User: The target is the transcriptional regulator Xre from Sphingomonadales, possibly just one domain of it, and the binder is an antibody Fv.

Target: MERKSVVTRVPKVEVPVVDVAAIRASTGLSQSAFARSIGVPKGTLLNWEHGRRRPTGPAQVLLAMIAKKPSLVSELLR

Starting design: VH: QVQLQQSDAELVKPGASVKISCKASGYTDTDFYIHWVKQKPEQGLEWIGYIYVEDGVTKYNEKFKGKATLTADKSSSTAYMQLNSLTSEDSAVYFCKMSNLRYWGQGTTLTVSS VL: DIVMTQSQKFMSTSLGNRVSVTCKASQNIGRFVAWFQQKPGQSPKTLIYSADRRISGVPDRFTGSGSGTDFTLTINNVQSEDLAEYFCQQFLNNRWTFGGGTKLEIK

Co-folded model of the target and the binder:
Amino acid sequence: MERKSVVTRVPKVEVPVVDVAAIRASTGLSQSAFARSIGVPKGTLLNWEHGRRRPTGPAQVLLAMIAKKPSLVSELLR
Amino acid sequence: QVQLQQSDAELVKPGASVKISCKASGYTDTDFYIHWVKQKPEQGLEWIGYIYVEDGVTKYNEKFKGKATLTADKSSSTAYMQLNSLTSEDSAVYFCKMSNLRYWGQGTTLTVSS
Amino acid sequence: DIVMTQSQKFMSTSLGNRVSVTCKASQNIGRFVAWFQQKPGQSPKTLIYSADRRISGVPDRFTGSGSGTDFTLTINNVQSEDLAEYFCQQFLNNRWTFGGGTKLEIK
Repeated sequence: MERKSVVTRVPKVEVPVVDVAAIRASTGLSQSAFARSIGVPKGTLLNWEHGRRRPTGPAQVLLAMIAKKPSLVSELLR
Repeated sequence: QVQLQQSDAELVKPGASVKISCKASGYTDTDFYIHWVKQKPEQGLEWIGYIYVEDGVTKYNEKFKGKATLTADKSSSTAYMQLNSLTSEDSAVYFCKMSNLRYWGQGTTLTVSS
Repeated sequence: DIVMTQSQKFMSTSLGNRVSVTCKASQNIGRFVAWFQQKPGQSPKTLIYSADRRISGVPDRFTGSGSGTDFTLTINNVQSEDLAEYFCQQFLNNRWTFGGGTKLEIK
């Protein structure tokens, strides 16, 4: 800790809270199509959307990028 | 091509229950959410909750827990909303909507009258 | 819950004009907003999702803009069939809330 007067957490790569259902809705894709586009089984996507499981590291980053630009799915992840 | 067909208007007495249906046609999968929305004249829209048709998983707006019960029959691609212990405050038009569709169901008018 | 506020309940305009319907979210919702139209006696019809993505078949005179907390639906070259009420909607957490609506009159 470099300074006592200001205590801040060490910055990490910022991964926003991931709302998988909202992100997919913003792409306009069905669950089946979205799962294929990001390379995960449909059952995995379903568990994320229902809150049974959370996306892990690389998936969180990918979803965060799609959240900022939903067209990435059609432009880059075809 | 995809259509949501809701059941007909209902006229019921206070204290009764009603079950409104929403059938999806023209859609080949069952992996979709059906959301339910209440609209009263001159008032806004209120989200009631959703059901995921394939496995029956639900989420409710707290205001409607105990009032609404959402179910689905995936073999017929039909979602249902049961409304219990009806009062005049439940008189409204109820819509279903598939989350990514342009169109909503046509609406079901519920009138609760003594 | 996330409150969506449409400060103007009524707007009046003439054919061919441009109008802007505004919507403010009570917290940052990114781009997770949709706009829909409801004509008298009819069910709603979604126009715009994800802030600025027009649904296929919606005329290009309808455009959406904004992010964060402030969102706008702009109707260019207003037509007589645009007589309707317009609502914004947020869809975070698979838990919808709606603006109060803006009724557009065409003189």

How does the antibody sit?

Expert: All structures here are predicted, and the verdicts on binding come from computation rather than measurement. Numbering is sequential along each chain; H: and L: mark the heavy and light chains, and unprefixed residues are the target's.

The light chain covers the helix carrying A22, A25 and S26, chiefly through L:F32 and L:F91, and reaches D19, A67 and P70. The heavy chain meets a more polar surface: H:D31 pairs with K42, H:D55 pairs with R52, and H:Y33 and H:Y52 hydrogen-bond to E49 and Q31 respectively.

User: What happens with H:N100→S, L:S50→Q and L:F91→I?

Expert: H:N100 in CDR-H3 hydrogen-bonds to the L29 backbone, L:S50 rests against S26, and L:F91 in CDR-L3 covers A22, A25 and S26. The round ranks far worse, with no reliable pose. Isoleucine may cover the helix less well than a flat ring, though any of the substitutions could be responsible.

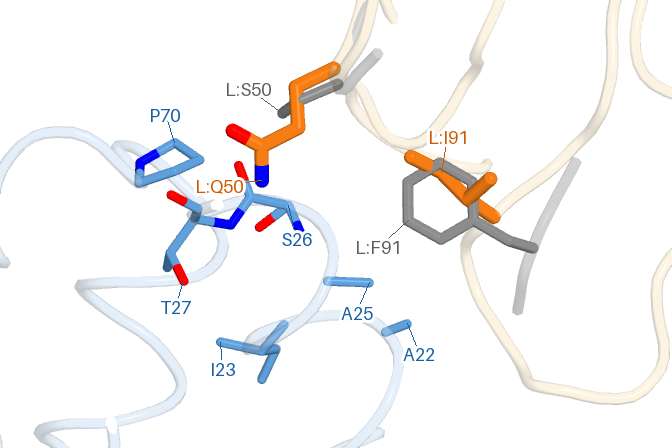
L:F91→I and L:S50→Q are overlaid on the earlier pose near A22, A25 and S26, with old side chains gray, new ones orange and target residues blue. These views use one predicted model apiece and draw its polar contacts as dashes; the text goes by what most predictions agree on, which may be fewer bonds.

User: And H:V57→I, H:N100→F and L:F32→Y?

Expert: H:V57 in CDR-H2 touches H50, H:N100 bonds to L29, and L:F32 in CDR-L1 lies against A22, I23, S26 and A67. The calculation disfavors this set and cannot place it confidently. One possibility is that tyrosine's hydroxyl suits that largely nonpolar patch poorly.

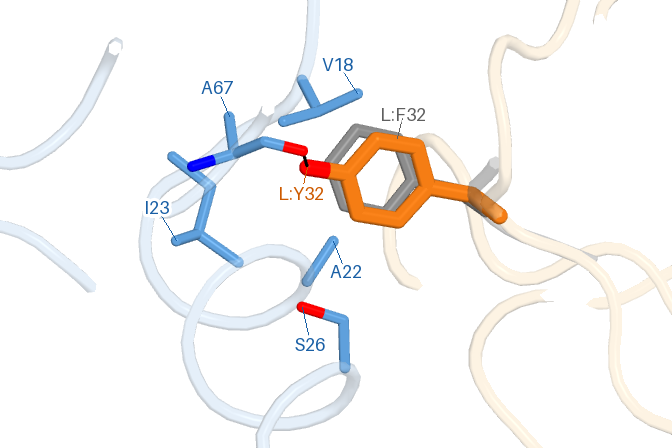
L:F32→Y is shown with A22, I23, S26 and A67.

User: How about H:Y33→L, H:Y52→H and L:Y49→K?

Expert: H:Y33 in CDR-H1 hydrogen-bonds to E49 and H50. H:Y52 bonds to Q31 and touches L46 and H50, while the framework residue L:Y49 covers S26 and G28. Replacing them is predicted to be very harmful, and no dependable pose emerges. Leucine cannot make tyrosine's hydrogen bonds, which may be part of the cost.

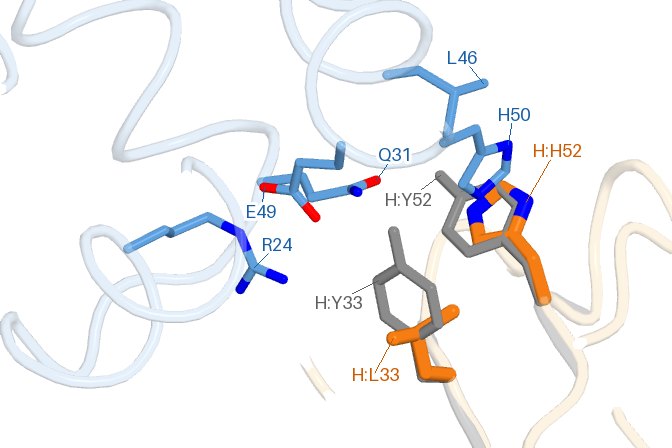
H:Y52→H and H:Y33→L are overlaid on the earlier pose beside Q31, L46, E49 and H50.

User: What of H:Y52→P, H:V57→T and L:F91→I?

Expert: The original residues supply the Q31 bond, packing on H50 and the ring over A22 and A25. This variant ranks far worse, its placement uncertain. Proline has no side-chain group to bond with Q31, and the loss of L:F91 is again a suspect.

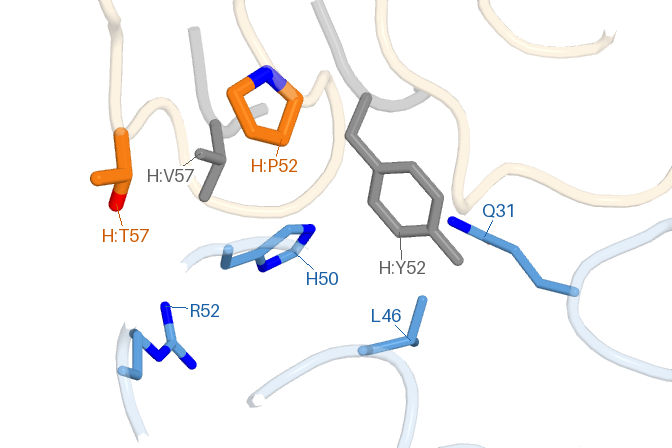
H:Y52→P and H:V57→T appear with Q31, L46, H50 and R52.

User: What about H:Y52→N, H:V57→F and L:F32→M?

Expert: H:Y52 contacts Q31, L46 and H50, H:V57 touches H50, and L:F32 spans A22, I23, S26 and A67. The calculation favors the combination, which becomes the running best.

H:N52 keeps the Q31 bond, H:F57 lies on H50, and L:M32 fits against A22 and I23. H:E54 gains packing on K42, and H:D55 trades its R52 salt bridge for a bond to H50. Plausibly a small amide suffices at Q31 when a nearby ring covers H50, but no substitution can be credited alone.

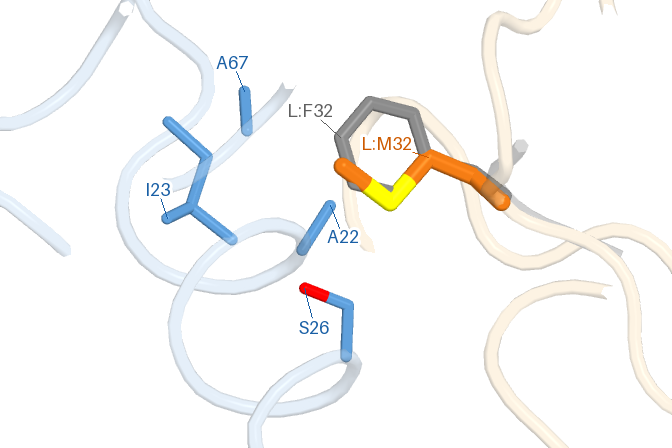
L:F32→M is shown beside A22, I23, S26 and A67.

User: From there, what do H:Y33→F, H:E54→M and H:D55→G do?

Expert: H:Y33 bonds to E49 and touches H50, H:E54 forms a salt bridge with K42, and H:D55 bonds to H50. The set is strongly disfavored and yields no trustworthy pose. All the side-chain groups making those bonds vanish together, a likely explanation.

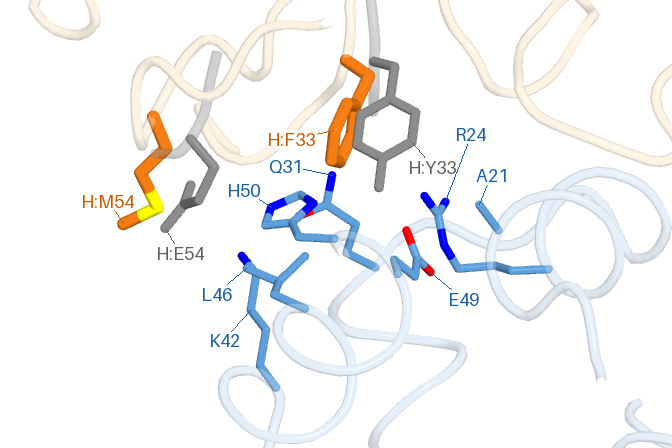
H:Y33→F and H:E54→M are overlaid on the earlier pose near K42, E49 and H50.

User: And H:D31→N, H:F32→T and H:D55→R?

Expert: H:D31 in CDR-H1 bonds to S32, pairs with K42 and lies along S30 and Q31. H:F32 grazes Q31, and H:D55 bonds to H50. The result ranks far worse and cannot be placed with confidence. Removing acids and adding arginine probably suits a surface bearing K42 and R52 poorly.

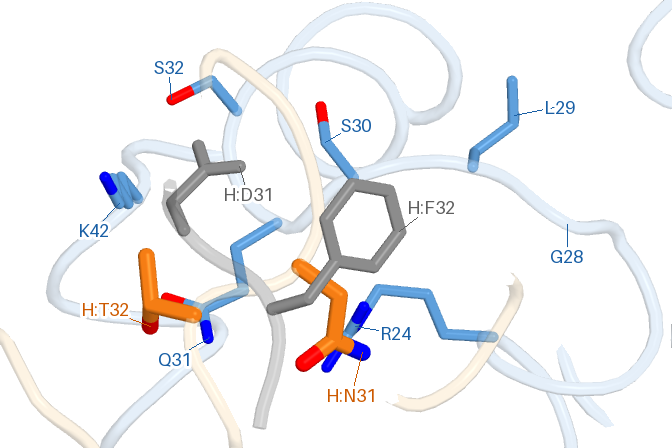
H:D31→N and H:F32→T are overlaid on the earlier pose near S30, Q31, S32 and K42.

User: How do H:N100→Y, L:R53→P and L:N93→F fare?

Expert: In the running best, H:N100 touches G28, L:R53 skims S26, P70 and S71, and L:N93 bonds to D19 through its backbone. The round is predicted to be harmless but no real gain, so it is not kept.

L:F93 retains the backbone bond and packs against V17 and D19. However, H:Y100 and L:P53 make no lasting contact, and L:L92 leaves D19. Gains and losses may simply cancel.

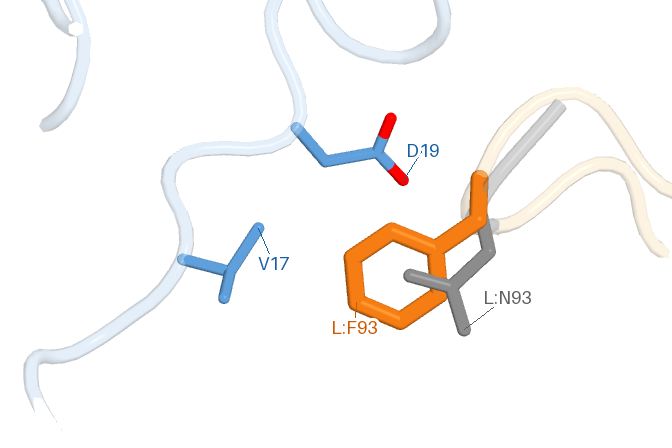
L:N93→F is shown with V17 and D19.

User: What about H:N100→P, H:L101→M and L:N94→Y?

Expert: H:N100 touches G28, H:L101 has no stable contact, and L:N94 brushes D19 and A21. This design ranks better and takes over as the running best.

H:P100 nestles against A25, G28 and L29, whereas H:M101 stays off the target and L:Y94 only grazes D19. L:S50 gains a bond to the S26 backbone and L:L92 reaches V18, while losses include the H:D31 salt bridge and H:Y33's packing on H50. Proline's compact ring may suit the turn after the helix, though its effect is not isolated.

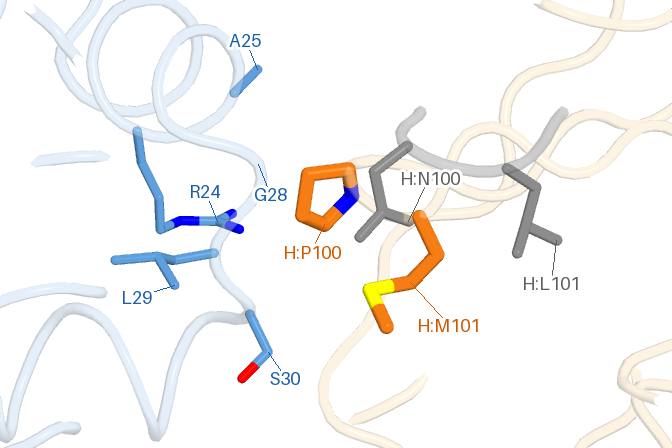
H:N100→P and H:L101→M appear near A25, G28 and L29.

User: And H:F32→Y, L:G30→L and L:L92→F?

Expert: H:F32 brushes Q31, L:G30 in CDR-L1 makes no lasting contact, and L:L92 rests on V18. These substitutions are predicted to be helpful and are carried into the running best.

L:L30 reaches A67, L:F92 stays on V18, and L:M32 now touches V18 too. H:Y32 still only brushes Q31, and H:D55 loses its H50 bond. Broader nonpolar coverage is a plausible source of the gain.

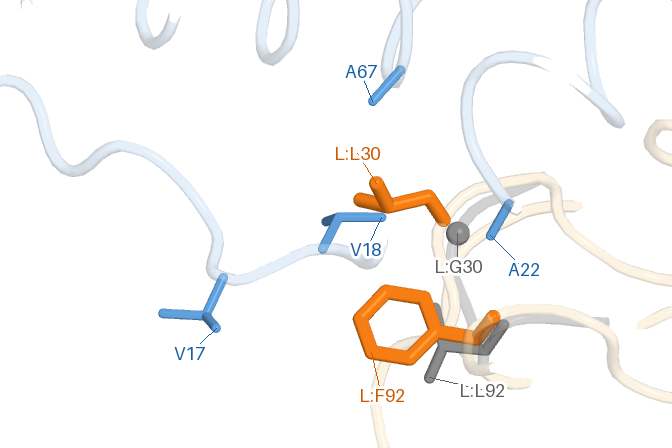
L:L92→F and L:G30→L are shown with V17, V18, A22 and A67.

User: What do H:R102→E, L:R53→T and L:R95→P bring?

Expert: Of these arginines, only L:R53 in CDR-L2 reaches the target, skimming S26, T27 and P70. The variant ranks worse. None of the new residues holds a contact. H:P100 shifts from A25 to S30, while H:D55 bonds to H50 and L:Y94 to D19. These mixed changes do not clearly explain the decline.

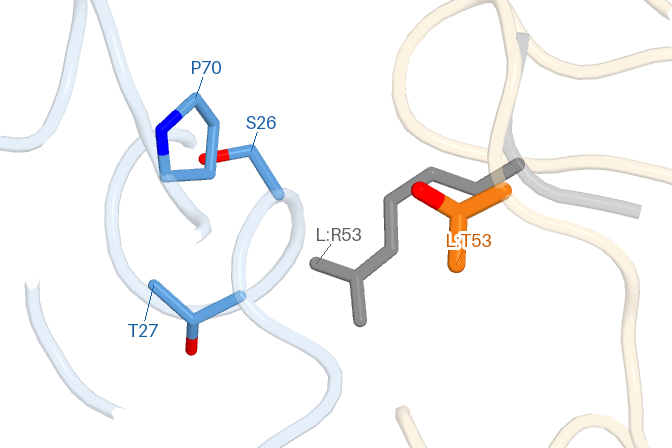
L:R53→T is shown near S26, T27 and P70.

User: How about H:D29→F, H:V53→P and L:I55→H?

Expert: These sit in CDR-H1, CDR-H2 and CDR-L2, none in sustained contact with the target. The calculation strongly disfavors them. The antibody adopts a different pose, with the new residues also off the target. Contacts offer no explanation, but altered loop shape might.

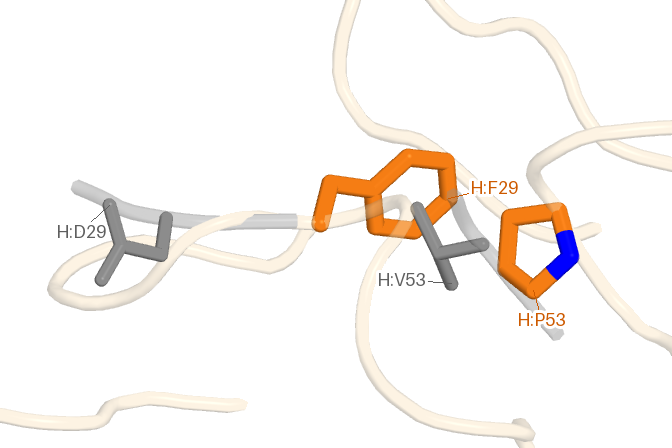
H:D29→F and H:V53→P are shown in overlaid designs, with no target residue near enough to draw.

User: And H:D29→F and H:V53→P with L:D52→S instead?

Expert: Like the heavy-chain pair, L:D52 in CDR-L2 has no regular target contact. This round also ranks far worse, with a changed pose and no lasting contacts from the new residues. Suspicion falls on the shared pair, which may distort the loops carrying H:D31 and H:N52.

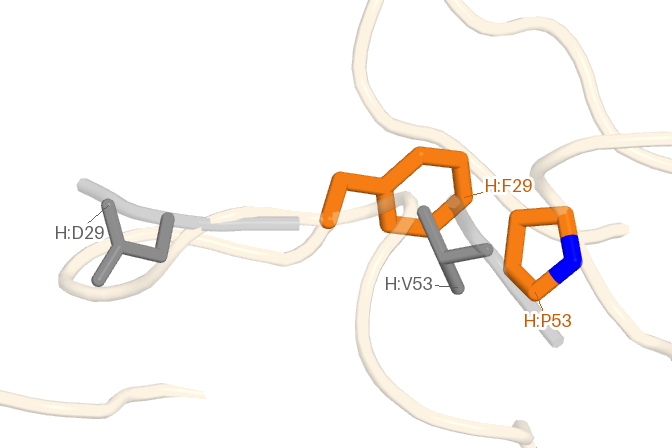
H:D29→F and H:V53→P appear in another overlay, with no target residue within drawing range.

User: What about L:Y49→D, L:S50→E and L:F91→W?

Expert: L:Y49 covers G28, L:S50 bonds to the S26 backbone, and L:F91 lies over A22, A25 and S26. The prediction is that the set is very harmful, and the pose is unresolved. Acids find no positive partner among those target residues, and tryptophan may crowd the helix.

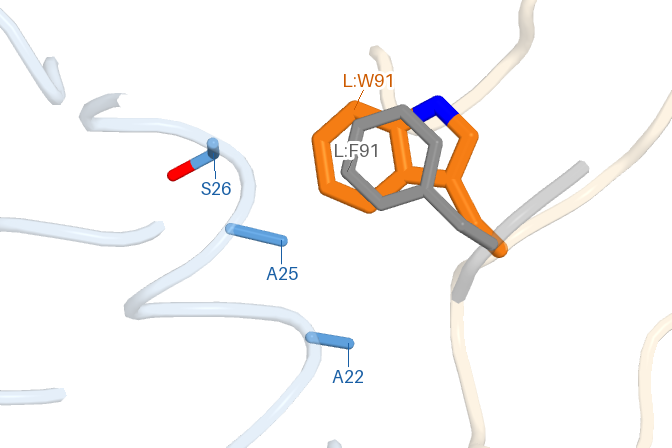
L:F91→W is shown with A22, A25 and S26.

User: And L:L30→F, L:M32→K and L:S50→R?

Expert: L:L30 touches A67, L:M32 contacts V18, A22, I23, S26 and A67, and L:S50 bonds to S26. The design ranks far worse, without a credible pose. Lysine would bring charge into a mostly nonpolar patch, and arginine may be too long to replace serine.

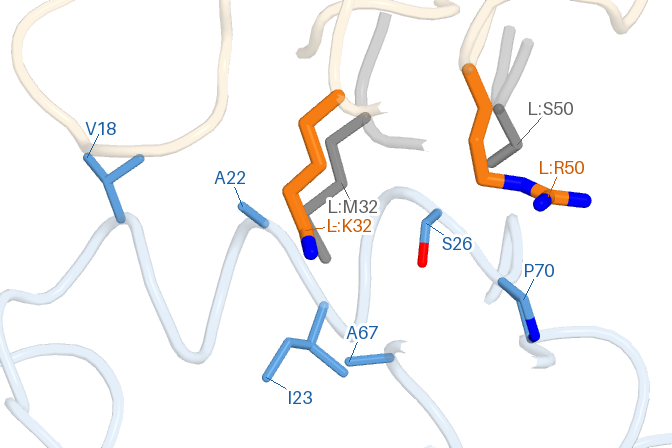
L:M32→K and L:S50→R appear near V18, A22, I23, S26 and A67.

User: Which design is best overall, and what does this target want?

Expert: The best carries H:F32→Y, H:Y52→N, H:V57→F, H:N100→P, H:L101→M, L:G30→L, L:F32→M, L:L92→F and L:N94→Y. It ranks far better than the start, with a moderately confident predicted interface.

Final design: VH: QVQLQQSDAELVKPGASVKISCKASGYTDTDYYIHWVKQKPEQGLEWIGYINVEDGFTKYNEKFKGKATLTADKSSSTAYMQLNSLTSEDSAVYFCKMSPMRYWGQGTTLTVSS VL: DIVMTQSQKFMSTSLGNRVSVTCKASQNILRMVAWFQQKPGQSPKTLIYSADRRISGVPDRFTGSGSGTDFTLTINNVQSEDLAEYFCQQFFNYRWTFGGGTKLEIK

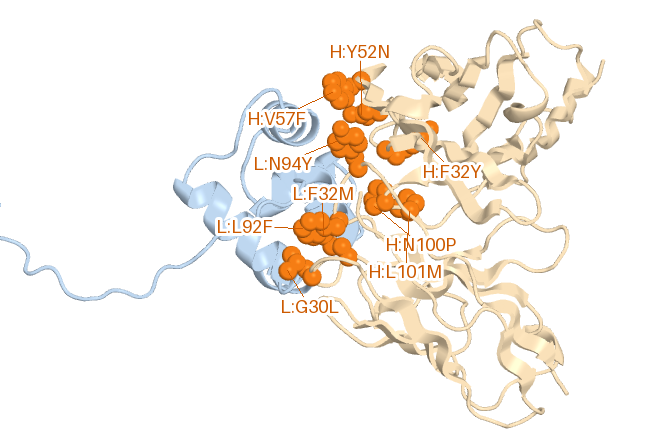
The whole final complex shows the target in pale blue, the binder in pale orange and the substituted side chains as orange spheres.

Since substitutions come in groups, preferences at single positions are inferences. The predictions favor nonpolar side chains over V18, A22, I23, A25 and A67, supplied by L:L30, L:M32, L:F91 and L:F92. Around the end of that helix, they favor small L:S50 bonding to the S26 backbone, with L:Y49 and compact H:P100 against G28.

On the polar surface, they favor matched partners: H:D31 for S30 and S32, H:N52 for Q31, H:Y33 for E49 and acidic H:E54 for K42, with the H:F57 ring on H50.

They argue against adding charge at L:Y49, L:S50 or L:M32, replacing L:F91, stripping the heavy chain's bonding groups, and combining H:D29→F with H:V53→P, even though that pair lies off the interface.